The target is the sulfur carrier protein ThiS from Shewanella: MITIKFNGLQEQVGHNPSLLQLIESKEINPKTVALVLNEQVVPRSRWAQIECQDSDKIDIFSAVAGG

The starting antibody Fv, with each chain numbered sequentially: VH: QVQLVQSGAEVKKPGASVKVSCKAFGYTFLDYILHWVRQAPGQGLEWVGWILPLLGKTNYAQKFQGRVTMTRDTSISTAYMELSRLRSDDTAVYYCARWLNFGDGLAIWGQGTMVTVSS VL: DIQMTQSPSSVSASVGDRVTIACRASESIFKYLNWYQQRPGKAPQLLIYATSSLQSGVPSRFSGSGSGTDFTLTINSLQPEDFATYYCQQDDSDPYTFGGGTKLEIK

This is the structural model for those sequences.
């Protein structure tokens, strides 16, 4: 079990999931969002290869132009 | 090396606006959230907000809502913080800062920009 | 907003002393607590992140501890370069608030 913060809410997850597994578990369409892990953008091509670690902060933003 | 270089000192009158720049070097500007923090003379640090340069998404402390605008120009790797309707208690050094690595807190700071608001 | 209360606001100490600085959050922040050192006229420098992890290049005489709401920065065997102001900051939730600071002065 590890503790992460997903969109500002703490949750516990088992077996260090990949970022992709985490996103899929939330029923989020991967093609519609940007993912920020610990204040750094992670491109979608890397999500399957990066595992969540204890204390990770993961934030999801809509990938629409609006800055 | 990773560094943040800020624009020079400004002197403004009450009611005016100021726009401070923060140019990023040595890293992919779009990929990292950039924070703004200020410090009034002799006082502590105060978080103003952040911008995600990739999307232009921002988040501001409640105290600054309606007066602060954070923007960026991705073509020159530069972030901006604009503060309007200035008053004397906005006199402060304004810093931009970012995390260095995953999990590291604000490890990289600009040199600071002194903004003086006086009549 | 999460309020961060630092104590003491100032402390006088001598080279070689051990100093402890406290930081208390108004609600639980788990371990999302950073410590910064600021010398006069300079930008803050990160010392400790995630409560107890030392930033690269920070001497081992600095240590952090705590969890939840109560956190401590300890400086063992003070050196002349350690006389500065210290700030805690929570990065659990926006706004990422700072403590009021602790000024460490030479006695």
């Amino acid at each position: 079990m590890i503790t992460i913060k997903f969109n500002g809410l703490q949750e516990q997850v088992g077996h260090n999931p990949s970022l992709l597994q985490l996103i899929e578990s939330k029923e989020i369409n991967p093609k519609t969002v940007a993912l920020v892990l610990n204040e750094q953008v992670v491109p979608r091509s890397r999500w399957a290869q990066i595992e969540c670690q204890d204390s990770d902060k993961i934030d999801i933003f809509s990938a629409v132009a609006g800055g | 090396q990773v560094q943040l270089v800020q624009s020079g000192a400004e002197v403004k009158k009450p009611g005016a606006s100021v726009k401070v720049s923060c140019k990023a070097f040595g890293y992919t500007f779009l990929d990292y959230i950039l924070h703004w923090v200020r410090q009034a003379p002799g006082q502590g640090l105060e978080w103003v907000g952040w911008i995600l340069p990739l999307l232009g998404k921002t988040n501001y402390a409640q105290k600054f809502q309606g007066r602060v605008t954070m923007t960026r120009d991705t073509s020159i790797s530069t972030a901006y913080m604009e503060l309007s309707r200035l008053r004397s208690d906005d006199t402060a050094v304004y810093y931009c800062a970012r995390w260095l690595n995953f999990g590291d807190g604000l490890a990289i700071w600009g040199q600071g920009t002194m903004v003086t608001v006086s009549s | 907003d999460i309020q961060m209360t630092q104590s003491p606001s100032s402390v006088s100490a001598s080279v070689g002393d051990r100093v402890t600085i406290a930081c208390r959050a108004s609600e639980s922040i788990f371990k999302y607590l950073n410590w910064y050192q600021q010398r006069p006229g300079k930008a803050p420098q990160l010392l400790i992140y995630a409560t107890s992890s030392l930033q690269s290049g920070v001497p081992s005489r600095f240590s952090g501890s705590g969890s939840g709401t109560d956190f401590t920065l300890t400086i063992n065997s003070l050196q002349p370069e350690d006389f500065a102001t210290y700030y805690c900051q929570q990065d659990d939730s926006d706004p990422y608030t700072f403590g009021g600071g602790t000024k460490l002065e030479i006695k």

All structures and binding effects here are model predictions, and experiments might show something different.

## Step 1: heavy 32, light 30

Heavy Y32R with light F30L is predicted to weaken binding relative to the starting design. Heavy Tyr32 lies against target Gln40 and hydrogen bonds to it, while light Phe30 rests on target Thr3 and Gln10. The variant cannot be placed reliably, so its contacts are unknown. Losing either aromatic ring could account for the drop.

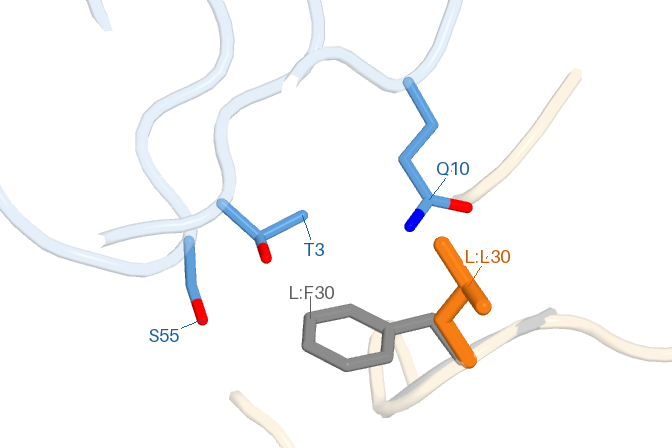
Light F30L near target Thr3, Gln10 and Ser55, with the old side chain in gray, the new one in orange and target residues in blue. Throughout, dashed lines are the polar contacts of just the one model drawn; some don't hold up in repeat predictions, and the text doesn't count them.

## Step 2: heavy 52 and 103, light 30

With heavy L52K, heavy G103A and light F30L, predicted affinity is far lower. Heavy Leu52 sits against target Val36 and Phe61, whereas heavy Gly103 only grazes target Asn38. No dependable model of the new complex emerges. A charged lysine probably suits that hydrophobic patch poorly, though the other edits may contribute.

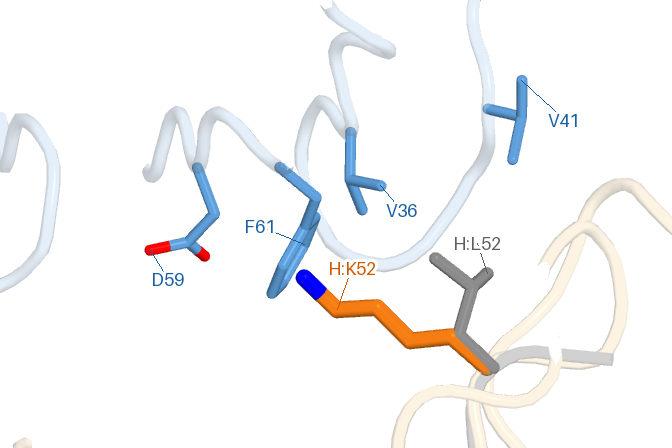
Heavy L52K, overlaid on the earlier pose, with target Val36, Val41, Asp59 and Phe61.

## Step 3: heavy 32 and 33

Heavy Y32Q and I33L are together predicted to be very harmful. Heavy Ile33 touches target Glu39, and their backbones share a hydrogen bond. The variant's placement is uncertain, but removing the ring from target Gln40 while reshaping its neighbor may unsettle this backbone pairing.

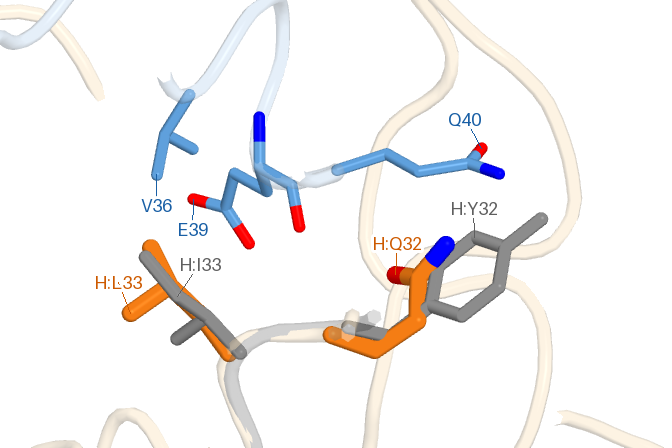
Heavy Y32Q and I33L beside target Val36, Glu39 and Gln40.

## Step 4: light 91 and 92

Light D91A plus D92R is predicted to impair binding severely. Light Asp91 hydrogen bonds through its backbone to target Lys57, and light Asp92 holds target Lys5 with a backbone hydrogen bond and a salt bridge. The new contacts are unresolved. Removing two negative charges and adding a positive one beside these lysines plausibly turns attraction into repulsion.

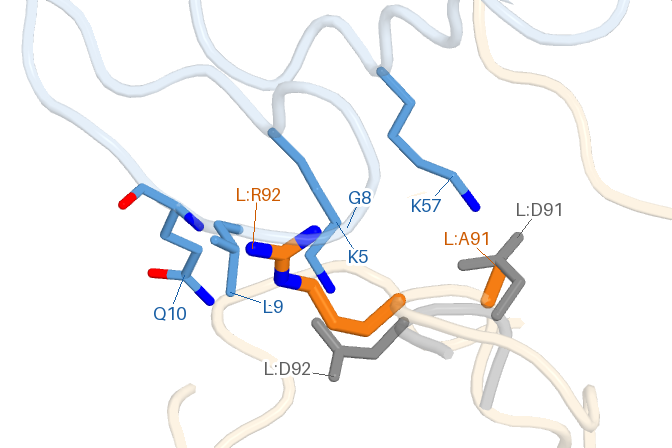
Light D91A and D92R, overlaid on the earlier pose, near target Lys5, Gln10 and Lys57.

## Step 5: heavy 55 and 99

The pair heavy L55I and W99D is predicted to be strongly deleterious. Heavy Leu55 only brushes target Ala34 and the stretch from Phe61 to Val64. Heavy Trp99 lies against target Asn38 and Glu39, hydrogen bonding to the latter. An aspartate there could repel the glutamate, although the variant yields no reliable structure to check this against.

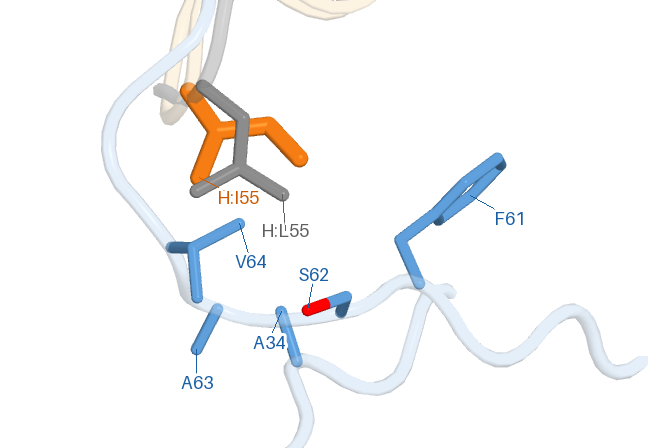
Heavy L55I, overlaid on the earlier pose, with target Ala34 and Phe61 through Val64.

## Step 6: heavy 99

Heavy W99K alone is predicted to be neutral, and it is not kept. Lysine gives up the contact with target Asn38 and forms a salt bridge to target Glu39, but it also approaches the like-charged target Lys57. Elsewhere, light Tyr96 gains a hydrogen bond to target Glu39, and heavy Leu52 loses contact with target Val36. These gains and losses may cancel, and the position evidently does not require a ring.

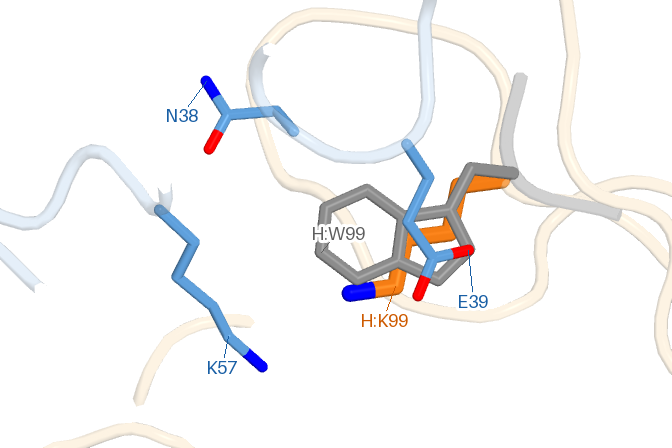
Heavy W99K among target Asn38, Glu39 and Lys57.

## Step 7: heavy 31, light 32 and 92

Predicted affinity is much lower after heavy D31E, light Y32F and light D92E. Heavy Asp31 pairs backbone to backbone with target Val41. Light Tyr32 nestles among target Lys5, Ser55 and Lys57 and hydrogen bonds to the serine's backbone. Phenylalanine lacks the hydroxyl for that bond, and a longer acid at light 92 may meet target Lys5 less well. Without a trustworthy pose, the cause stays open.

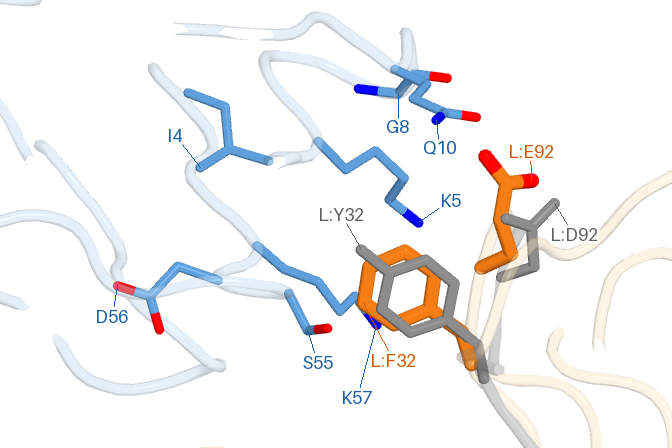
Light Y32F and D92E near target Lys5, Ser55, Asp56 and Lys57.

## Step 8: heavy 103, light 30

Heavy G103T with light F30S is predicted to be harmless but brings no gain, so the start remains the best design so far. Heavy Thr103 skims target Asn38, as glycine does. Light Ser30 loses the ring's packing on target Thr3 and Gln10 and hardly reaches the latter. That packing seems dispensable, which points tentatively to heavy Y32R as the problem in step 1.

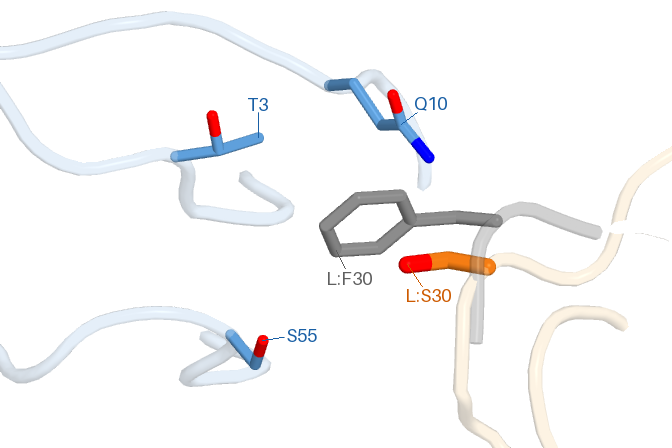
Light F30S beside target Thr3, Gln10 and Ser55.

## Step 9: heavy 33

Heavy I33Y is predicted to strengthen binding, and this variant becomes the best design so far. Tyrosine keeps isoleucine's backbone bond and packing with target Glu39. Its ring also reaches target Val36 and Phe61, and it hydrogen bonds to target Asp59. A hydrophobic patch bordered by an acid suits a ring tipped with a hydroxyl. These additions appear to outweigh the contacts lost by heavy His35 and Trp99, including the tryptophan's hydrogen bond to target Glu39.

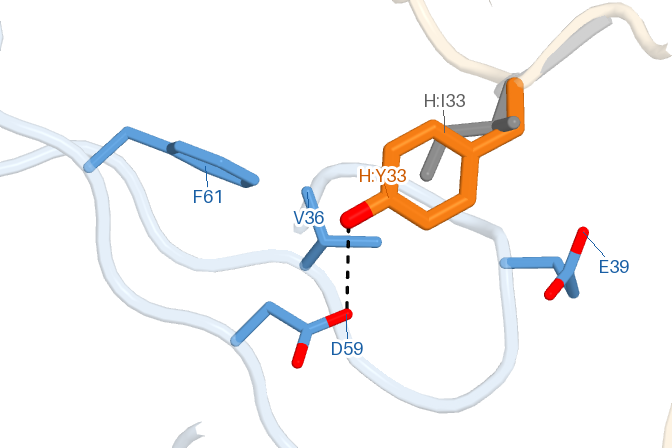
Heavy I33Y with target Val36, Glu39, Asp59 and Phe61.

## Step 10: heavy 32 and 33, light 30

Combining heavy Y32F, heavy Y33I and light F30S is predicted to weaken binding greatly against the best design so far. Heavy Phe32 still touches target Gln40 but cannot hydrogen bond to it. Heavy Ile33 no longer reaches target Val36, Asp59 or Phe61, and light Ser30 sheds the packing on target Thr3 and Ser55. Given step 9, losing heavy Tyr33 probably explains at least part of the fall.

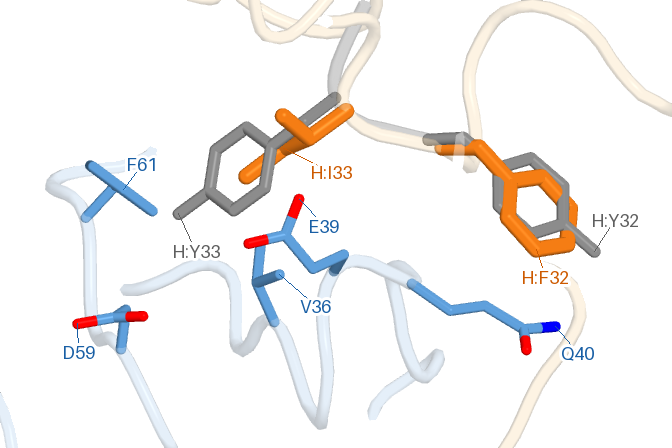
Heavy Y33I and Y32F with target Val36, Glu39, Gln40, Asp59 and Phe61.

## Step 11: heavy 32 and 105, light 91

Heavy Y32F, heavy G105D and light D91T are jointly predicted to be beneficial, and all three are carried forward. Heavy Phe32 stays against target Gln40 without the hydrogen bond. Light Thr91 keeps the backbone bond to target Lys57 but loses the salt bridge that aspartate makes in the step 9 design. Heavy 105 has no stable target contact before or after. The contacts do not explain the gain.

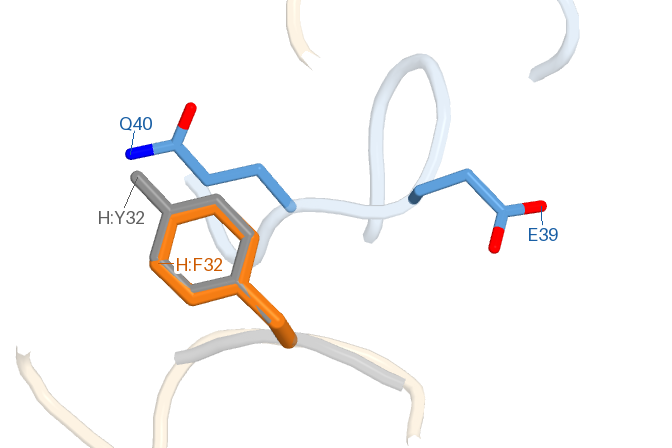
Heavy Y32F next to target Glu39 and Gln40.

## Step 12: heavy 31, 33 and 35

Heavy D31R, Y33F and H35F are predicted to be highly deleterious as a set, and the binder adopts a different pose. Heavy Arg31 leaves target Val41 for contacts that include a salt bridge with target Asp59. Heavy Phe33 moves to target Ser62, Ala63 and Val64, and heavy Phe35 loses histidine's hydrogen bond to target Glu39. The new contacts apparently cannot replace the original hold around that glutamate.

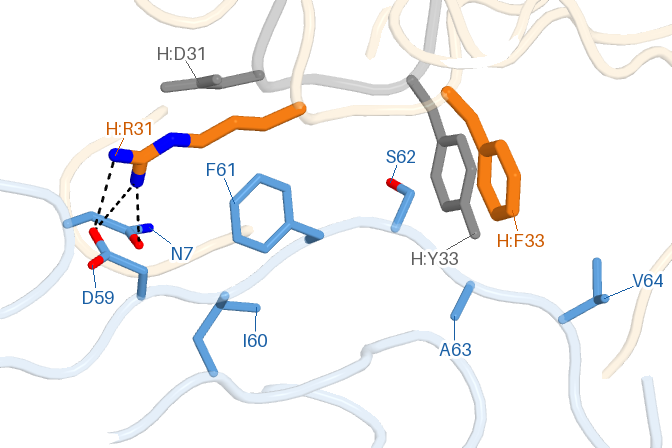
Heavy D31R and Y33F, with the old binder overlaid on the new pose, near target Asn7 and Asp59 through Val64.

## Step 13: heavy 33 and 35

Heavy Y33N with H35R is predicted to impair binding sharply. Both original residues hydrogen bond to target Glu39, and the variant has no clear binding position. Asparagine is probably too small to cover target Val36 and Phe61. Arginine complements the glutamate's charge, but may not fit where histidine does.

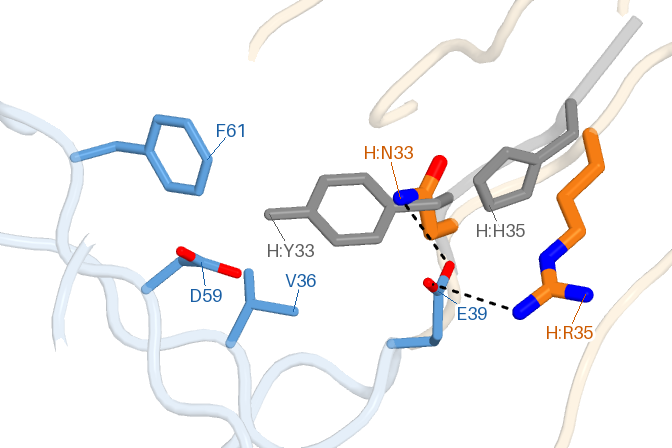
Heavy Y33N and H35R near target Val36, Glu39, Asp59 and Phe61.

## Step 14: heavy 32 and 33, light 93

With heavy F32Y, heavy Y33I and light S93D, predicted affinity is lower, so the step 11 design stays. Heavy Tyr32 regains its hydrogen bond to target Gln40, while heavy Ile33 retains only the contacts with target Glu39. Light 93 remains at the fringe of target Lys5 despite its new charge. The restored bond seems insufficient to offset the loss of heavy Tyr33.

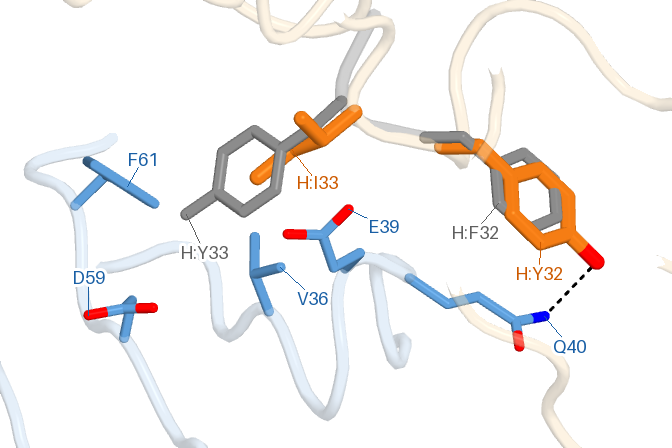
Heavy Y33I and F32Y with target Val36, Glu39, Gln40, Asp59 and Phe61.

## Step 15: heavy 56 and 101

Heavy G56S plus N101P is predicted to improve binding, and both edits are kept. Neither new residue touches the target consistently, and heavy Asn101's faint contact with target Asn38 disappears. However, heavy His35 and Leu100 now press against target Glu39, and heavy Trp99 recovers its hydrogen bond to it. Proline may hold CDR-H3 in a favorable shape, but its effect cannot be separated from the serine's.

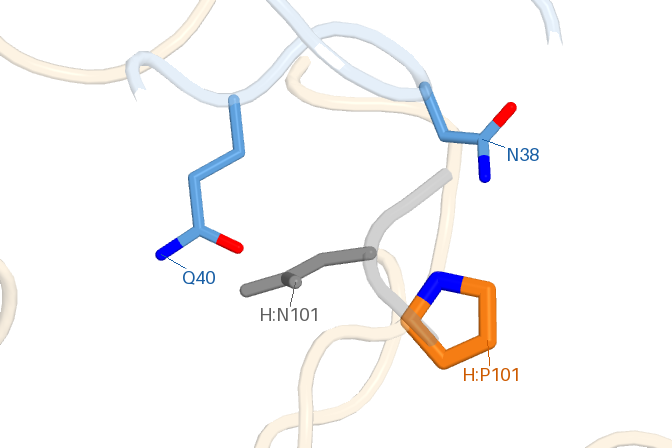
Heavy N101P near target Asn38 and Gln40.

## The resulting design

The best design overall comes from step 15, and its predicted affinity is far higher than the start's. It carries heavy Y32F, I33Y, G56S, N101P and G105D, along with light D91T.

Its sequence: VH: QVQLVQSGAEVKKPGASVKVSCKAFGYTFLDFYLHWVRQAPGQGLEWVGWILPLLSKTNYAQKFQGRVTMTRDTSISTAYMELSRLRSDDTAVYYCARWLPFGDDLAIWGQGTMVTVSS VL: DIQMTQSPSSVSASVGDRVTIACRASESIFKYLNWYQQRPGKAPQLLIYATSSLQSGVPSRFSGSGSGTDFTLTINSLQPEDFATYYCQQTDSDPYTFGGGTKLEIK

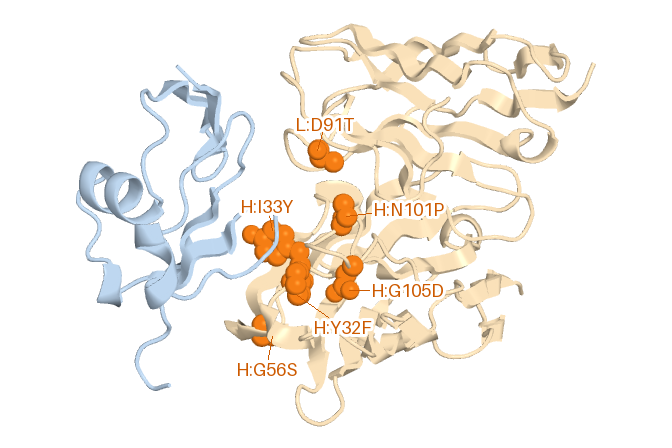
The whole final complex, with the target in pale blue, the binder in pale orange and side chains that differ from the start as orange spheres.

## What ThiS wants from a binder

The predictions favor tyrosine at heavy 33, the only edit that helps in isolation, where it spans target Val36, Glu39, Asp59 and Phe61. They also favor hydrogen bond donors around target Glu39, supplied by heavy His35 and Trp99, with lysine tolerated at heavy 99. Aromatic rings at heavy 32 and 102 cover target Gln40, and the hydroxyl at heavy 32 appears optional. Heavy Trp50, Leu52, Leu54 and Leu55 offer a hydrophobic surface to target Val41 and Phe61, while heavy 31 and 33 pair with the target's backbone.

On the light chain, the favored design matches charges, with light Asp92 facing target Lys5 and light Lys31 facing target Asp54. Light Tyr32 bonds to the backbone of target Ser55. Light 30 appears able to do without its ring, and light 91 without its charge.

The predictions argue against replacing heavy Tyr33, removing the ring at heavy 32, enlarging heavy 35, placing an acid at heavy 99, or adding positive charge at heavy 52 or light 92. Most of these cautions come from combined edits, so each is tentative on its own.